# Designing a nanobody against an anti-sigma factor antagonist

The target is an anti-sigma factor antagonist, or one domain of it: MTRRSPPIQPDRGPGAFTARPRPWARGTVLTLSGELDFDAAGGLRAAVDAALTGPGVVVVLDCAGLEFCDSSGLNAILRAQARAAADGSRIELARPRPLVLRMLELTGATDAFPIREAVPG

The starting nanobody, numbered sequentially rather than by an antibody scheme: QWQLVESGGGLVQAGGSLRLSCTASGFPVSKAMTGWYRQTAGNEREWVAFIISEDLTIYADSVEGRFTISRDNAKNTVYLQMNSLKPEDTAVYYCAALYTNRRTRELPVYWGQGTPVTVSS

Predicted starting complex, target first:
Amino acid sequence: MTRRSPPIQPDRGPGAFTARPRPWARGTVLTLSGELDFDAAGGLRAAVDAALTGPGVVVVLDCAGLEFCDSSGLNAILRAQARAAADGSRIELARPRPLVLRMLELTGATDAFPIREAVPG
Amino acid sequence: QWQLVESGGGLVQAGGSLRLSCTASGFPVSKAMTGWYRQTAGNEREWVAFIISEDLTIYADSVEGRFTISRDNAKNTVYLQMNSLKPEDTAVYYCAALYTNRRTRELPVYWGQGTPVTVSS
Repeated sequence: MTRRSPPIQPDRGPGAFTARPRPWARGTVLTLSGELDFDAAGGLRAAVDAALTGPGVVVVLDCAGLEFCDSSGLNAILRAQARAAADGSRIELARPRPLVLRMLELTGATDAFPIREAVPG
Repeated sequence: QWQLVESGGGLVQAGGSLRLSCTASGFPVSKAMTGWYRQTAGNEREWVAFIISEDLTIYADSVEGRFTISRDNAKNTVYLQMNSLKPEDTAVYYCAALYTNRRTRELPVYWGQGTPVTVSS
């Protein structure tokens, strides 16, 4: 009789990336959580694409829960802005943590989107 | 240890062209956001152009359309092609590399020693 080892429960690592939508007066707020890296970029793209419902939409990325962002993450955000602009809409960032803000400033990307201190509505 | 070495600066007449090179050692340029800053006497360094990813580049408004940033991963080198140079482009040009450290959640910046460019009127 072959005895199987019990399954190993994974350790709780850094938070998995999520983008949770909620409506506001001019579009959608996406509440970001976890780490935005190469593996997470598709999730951000999908969430933004779903929120771009027509021209004049403002998608706010609430970054207060965004613990980490690398070059793949910045690329995903900038491409999301380009897609929104092509659609007659825009991306705004709210509450970026110091790492994200520093990355935007050092690369000159701060001009790419309005940055908010507060999340709308 | 990470090192960046710039070359290609010099004296050129207004309307002329220069190509700056920045060769990295100790890390591959393809794993970093790489770009150029410049500094005039008595002022802080200002960003000029950055490669965010393989096919995403951004430029300061003052140089867009005249400058082109590129890289050659096989030579581990970043280039800045500067055309239609103006006296206002006179500065020391610095290569920069940024790499987000996932473990420490830091964004250190690595600088070259600079290459002077003078554009005579």

Every structure and every effect on binding described here is computed, not measured in an experiment.

## 1. What does I52Y/N101M/E106W do?

The mutant scores far below its parent, the starting design. In CDR2, I52 lies against the target's L74, N75, L78 and T107. Tyrosine adds a hydrogen bond to T107, but both it and the binder's S53 lose touch with N75, so the ring may be too bulky here. The two CDR3 swaps only graze the target, though they could share the blame.

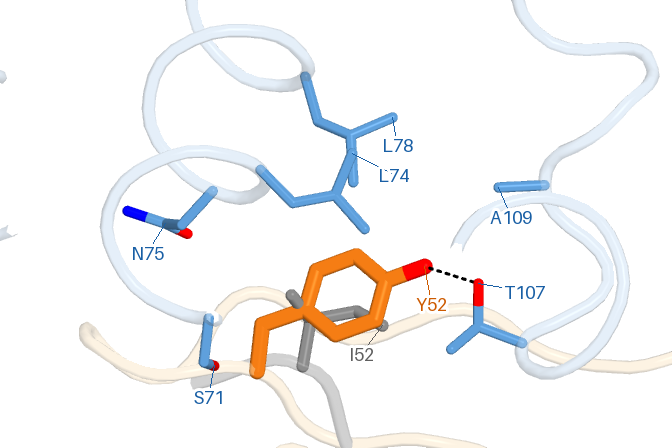
I52Y, with the old side chain in gray, the new one in orange, and target residues including L74, N75, L78 and T107 in blue. Throughout, dashed lines are the polar contacts of just the one model drawn; the text goes by what most predictions agree on, which may be fewer bonds.

## 2. How does D55H/L56Y/L107Q fare?

It comes out behind in the prediction. H55 gives up a salt bridge to the target's R79, and Y56 keeps target L78 but loses N75. In CDR3, L107 rests against the target's R102, M103 and L106, whereas glutamine shifts toward L99. Losing a charge pair and a hydrophobic fit could each contribute.

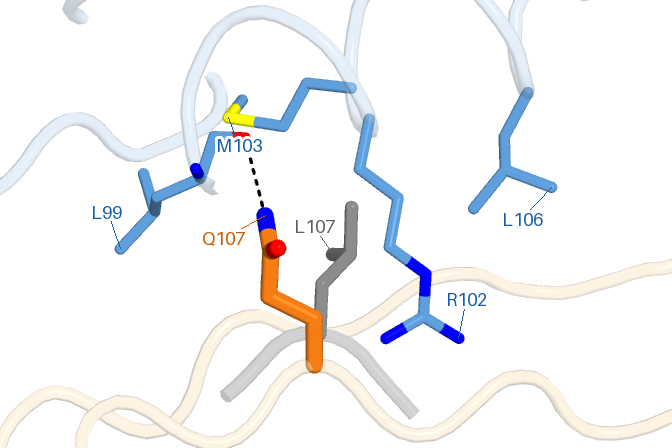
L107Q beside the target's L99, R102, M103 and L106.

## 3. What comes of S53L/D55E/R102Y?

The result is a predicted loss. L53 lacks the hydroxyl that bonds to target N75. E55 hardly engages target R79, although the binder's E54 takes over that salt bridge. Y102 trades salt bridges with the target's E35 and D37 for a hydrogen bond to D70, plausibly a poor exchange on so acidic a patch.

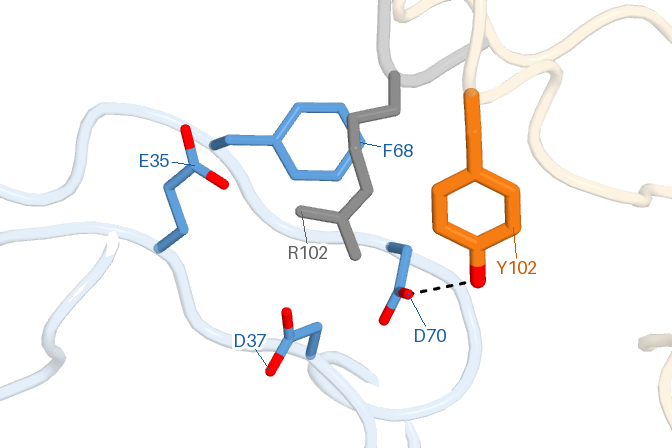
R102Y with the target's E35, D37, F68 and D70.

## 4. Where does T100N/R105G/L107I land?

It scores below the parent. N100 bonds to the backbone of target C69 but gives up threonine's packing against F68, D70 and L99. Glycine at 105 has no side chain to pair with target E35, and I107 keeps target M103 while slipping from R102 and L106 toward L99. Any of the three swaps could be responsible.

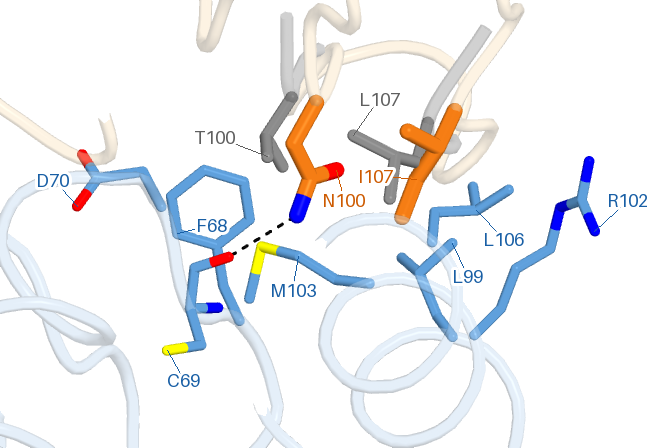
T100N and L107I among target residues including F68, C69, L99 and M103.

## 5. What happens with F50Y/L56R/I58L?

The prediction puts this mutant behind. Y50 and R56 keep their predecessors' partners, but L58 moves from the target's T107 and A109 to L78. The binder's I52 also loses target L78 and T107, and its S53 bonds to target S71 and S72 instead of N75. Together, the swaps seem to disturb how CDR2 sits.

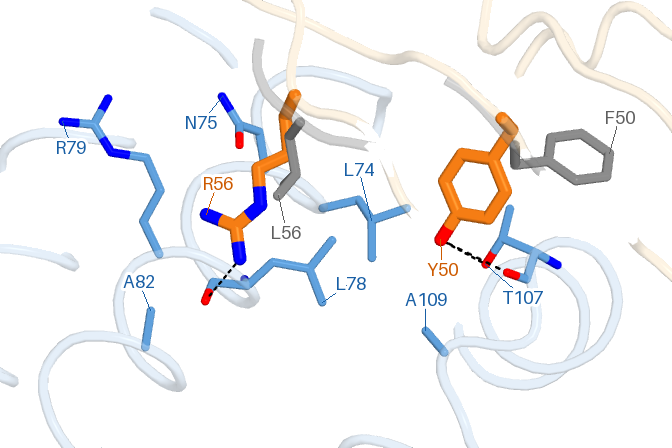
L56R and F50Y near the target's N75, L78, R79 and T107.

## 6. What does Y99K do alone?

It scores about level with the parent and is not kept. Neither tyrosine nor lysine at this CDR3 position makes a lasting contact with the target, which may be why such a different side chain matters so little.

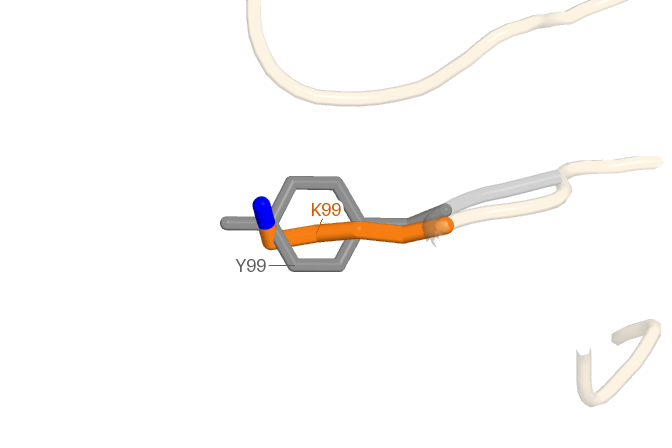
Y99K, with no target residue near enough to draw.

## 7. How does F50T/R102N/L107W compare?

It brings a large predicted loss. The mutant cannot be placed reliably on the target, so its contacts are unknown. In the parent, F50 touches target T107, the binder's R102 pairs with target E35 and D37, and L107 covers target M103 and L106. Altering all three probably removes too much support at once.

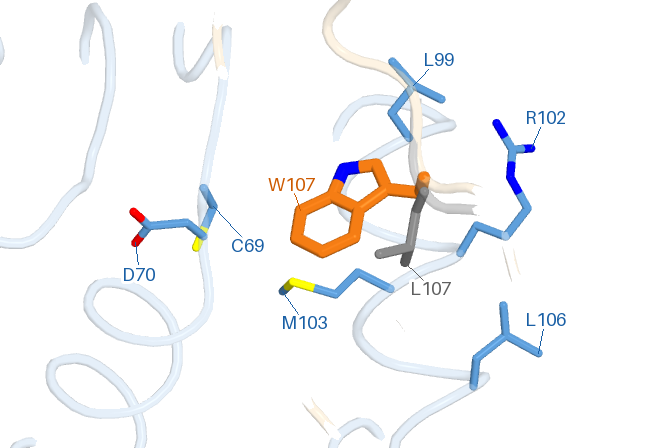
L107W with target residues including L99, R102, M103 and L106.

## 8. What is the effect of R102H/R105K/V109F?

The prediction is essentially unchanged, and the parent stays. H102 loses arginine's salt bridges but still lies against the target's D37 and F68, and it bonds to D70. K105 preserves the charge pair with target E35, while F109 meets target L106 as valine does. Keeping a positive charge at 105 may help make histidine tolerable at 102.

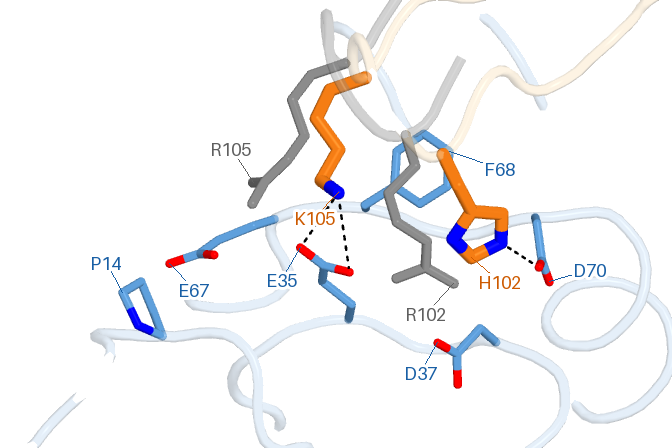
R102H and R105K by the target's E35, D37, F68 and D70.

## 9. How does L56V/T100Q/N101G turn out?

This mutant scores below the parent. V56 exchanges target N75 for R79, and Q100 retains target F68 but loses D70 and L99. G101 gives up only a glancing contact, though glycine may loosen the loop. Both mutants with an amide at 100 fall behind, suggesting a poor fit, but neither isolates that swap.

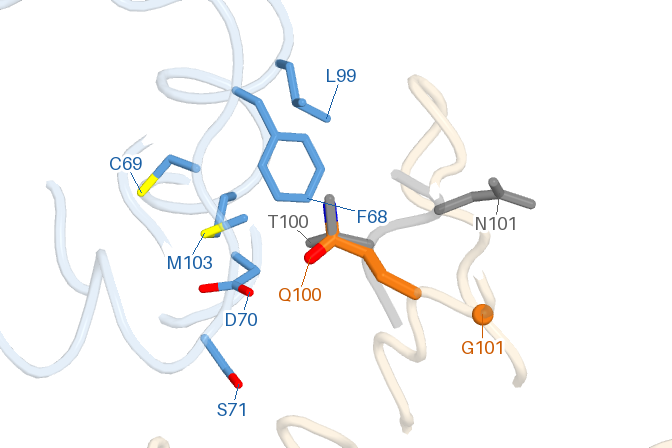
T100Q and N101G near the target's F68, D70 and L99.

## 10. What does S53T do alone?

It comes out ahead in the prediction and becomes the parent. Threonine keeps serine's hydrogen bond to target N75 and adds packing against S71, while the binder's D55 gains its own bond to N75. The extra methyl group probably fills a little space beside the target helix without sacrificing the hydroxyl, which leucine in mutant 3 lacks.

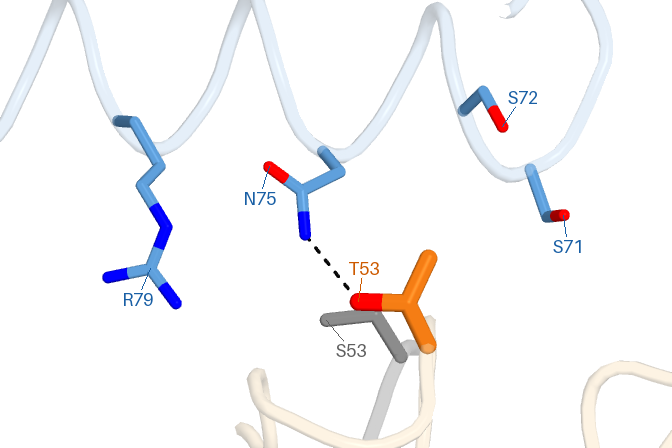
S53T beside the target's S71, S72, N75 and R79.

## 11. Where does D55V/R105N/E106R land?

It falls far behind in the prediction. V55 loses the salt bridge to target R79 and the bond to N75, and the binder's T53 loses its N75 bond too. N105 still reaches the backbone of target E67 but cannot form a salt bridge with E35. Binder position 106 only brushes the target either way, so the broken charge pairs are the likelier cause.

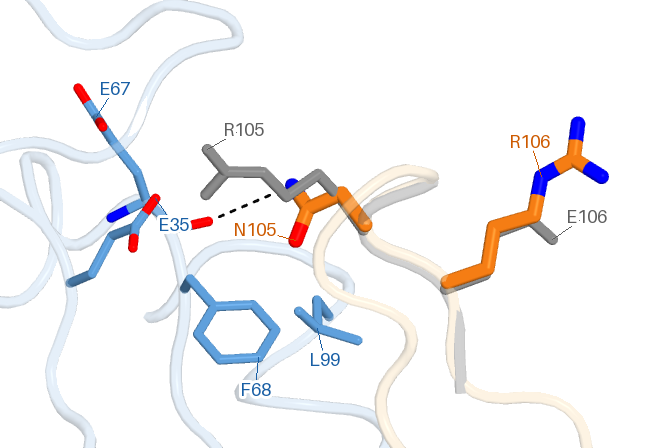
R105N and E106R with the target's E35, E67, F68 and L99.

## 12. What comes of A32F/Y99K/P108L?

The result is a predicted gain, and all three swaps join S53T in the parent. None of these CDR1 and CDR3 positions holds a steady contact before or after. Elsewhere, the binder's Y37 gains packing against target L106 and its T100 bonds to the backbone of target C69, while other contacts lapse. The contacts do not clearly explain the gain, although a change in loop shape might.

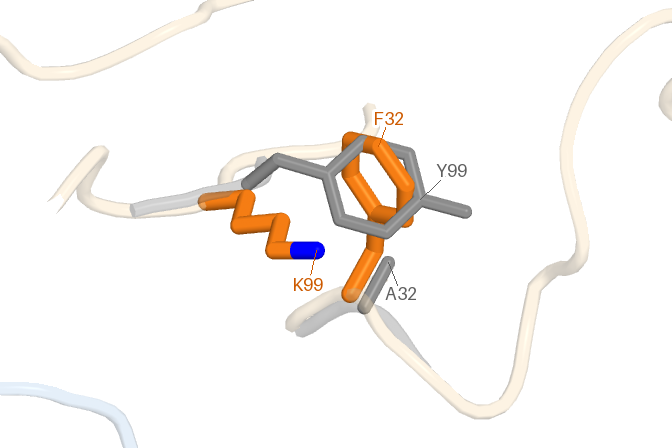
A32F and Y99K, with no target residue within drawing distance.

## 13. How does L107N fare alone?

It scores far below the parent. Leucine lies against the target's R102 and M103, whereas asparagine keeps only M103 and bonds to the backbone of L99. Because the swap stands alone, the loss can be assigned to it. A hydrogen bond apparently cannot replace leucine's nonpolar bulk against this helix, in line with glutamine in mutant 2.

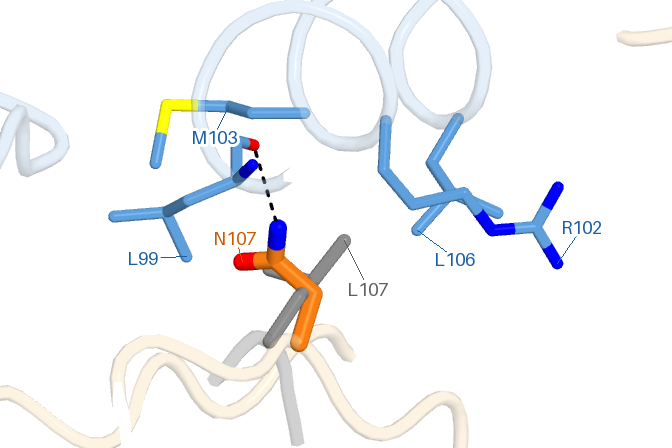
L107N beside the target's L99, R102, M103 and L106.

## 14. What happens with V29L/E54D/T100V?

It roughly ties with the parent in the prediction and is set aside. V100 keeps threonine's packing against the target's F68 and L99 but drops the bond to the C69 backbone. Binder positions 29 and 54 make no lasting contact with the target. The hydroxyl at 100 therefore looks dispensable.

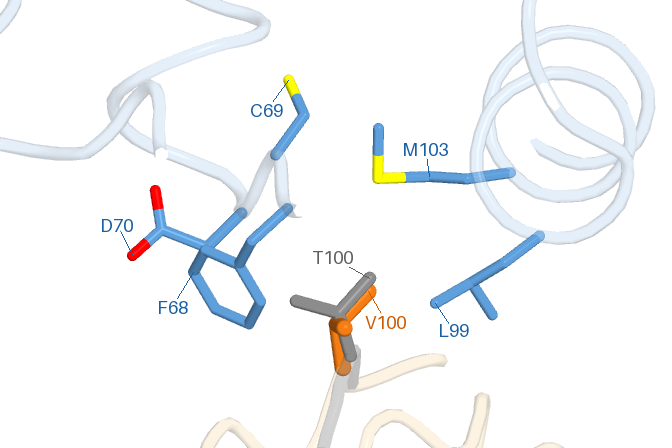
T100V with the target's F68, C69, D70, L99 and M103.

## 15. How does M33V/R102F/R105N compare?

The predicted loss is large. In CDR1, V33 keeps target M103 but loses S71. F102 spreads across the target's F68 to S71, L99 and M103, and N105 touches target L99, but the salt bridges to E35, D37 and E67 all vanish. Broad aromatic packing seems not to compensate for leaving those acids unpaired.

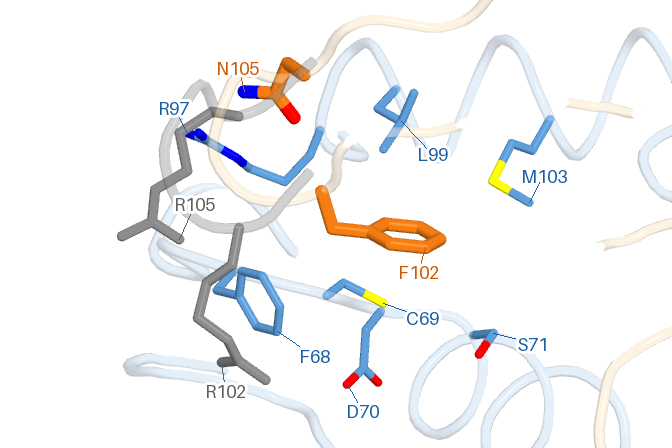
R102F and R105N among target residues including F68, D70, L99 and M103.

## 16. What is the effect of V29L/T57S/T100V?

It scores above the parent, and all three swaps are kept. V100 again rests on the target's F68 and L99 without the C69 bond, while L29 and S57 have no steady target partner. The binder's M33 gains target T107, and its D55 regains the bond to target N75. This mutant differs from mutant 14 only in carrying T57S instead of E54D, so that difference appears to matter, though neither position has contacts that explain why.

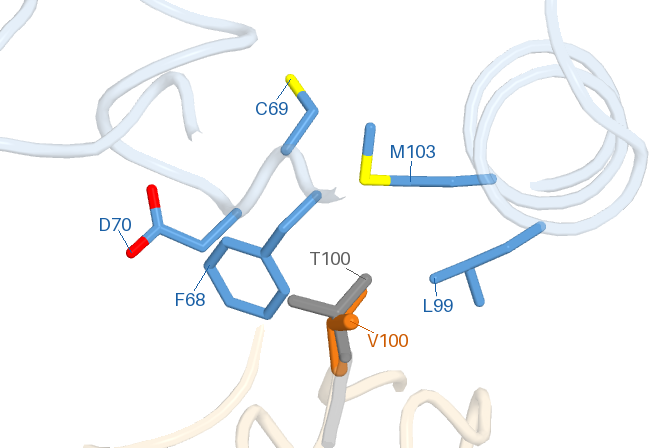
T100V near the target's F68, C69, D70, L99 and M103.

## What this target wants from a binder

The best design overall is mutant 16, which carries V29L/A32F/S53T/T57S/Y99K/T100V/P108L. It scores far above the start, and its interface is confidently predicted.

Its sequence: QWQLVESGGGLVQAGGSLRLSCTASGFPLSKFMTGWYRQTAGNEREWVAFIITEDLSIYADSVEGRFTISRDNAKNTVYLQMNSLKPEDTAVYYCAALKVNRRTRELLVYWGQGTPVTVSS

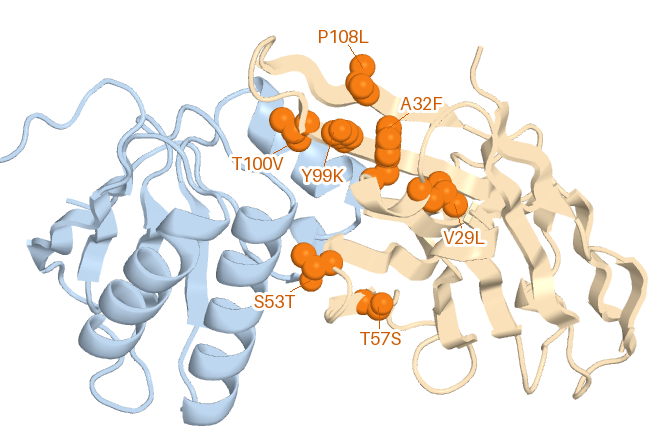
The whole final complex, with the target in pale blue, the binder in pale orange and side chains that differ from the start as orange spheres.

The predictions favor a hydrophobic center over the target's M103, L106 and T107, supplied by the binder's M33, Y37, W47, F50, I52, L98, L107 and V109. Leucine at 107 has the clearest support: every mutant replacing it falls behind, and asparagine alone causes a large predicted loss.

Along the target helix from S71 to R79, they favor aliphatic side chains at binder positions 52 and 56, threonine at 53 to bond with target N75, and aspartate at 55 to pair with target R79. At the target's acidic E35 and D37, they favor arginines at binder positions 102 and 105, although histidine and lysine, respectively, are tolerated together in one mutant. Binder position 100 suits a small branched residue, valine or threonine, against the target's F68 and L99.

The predictions argue against amides at binder positions 100 and 107, a bulky ring at 52, and losing the charge at 55 or 105, though most of that evidence comes from combined swaps. The changes they reward are modest at the interface itself, with bolder ones confined to positions that make no steady contact with the target.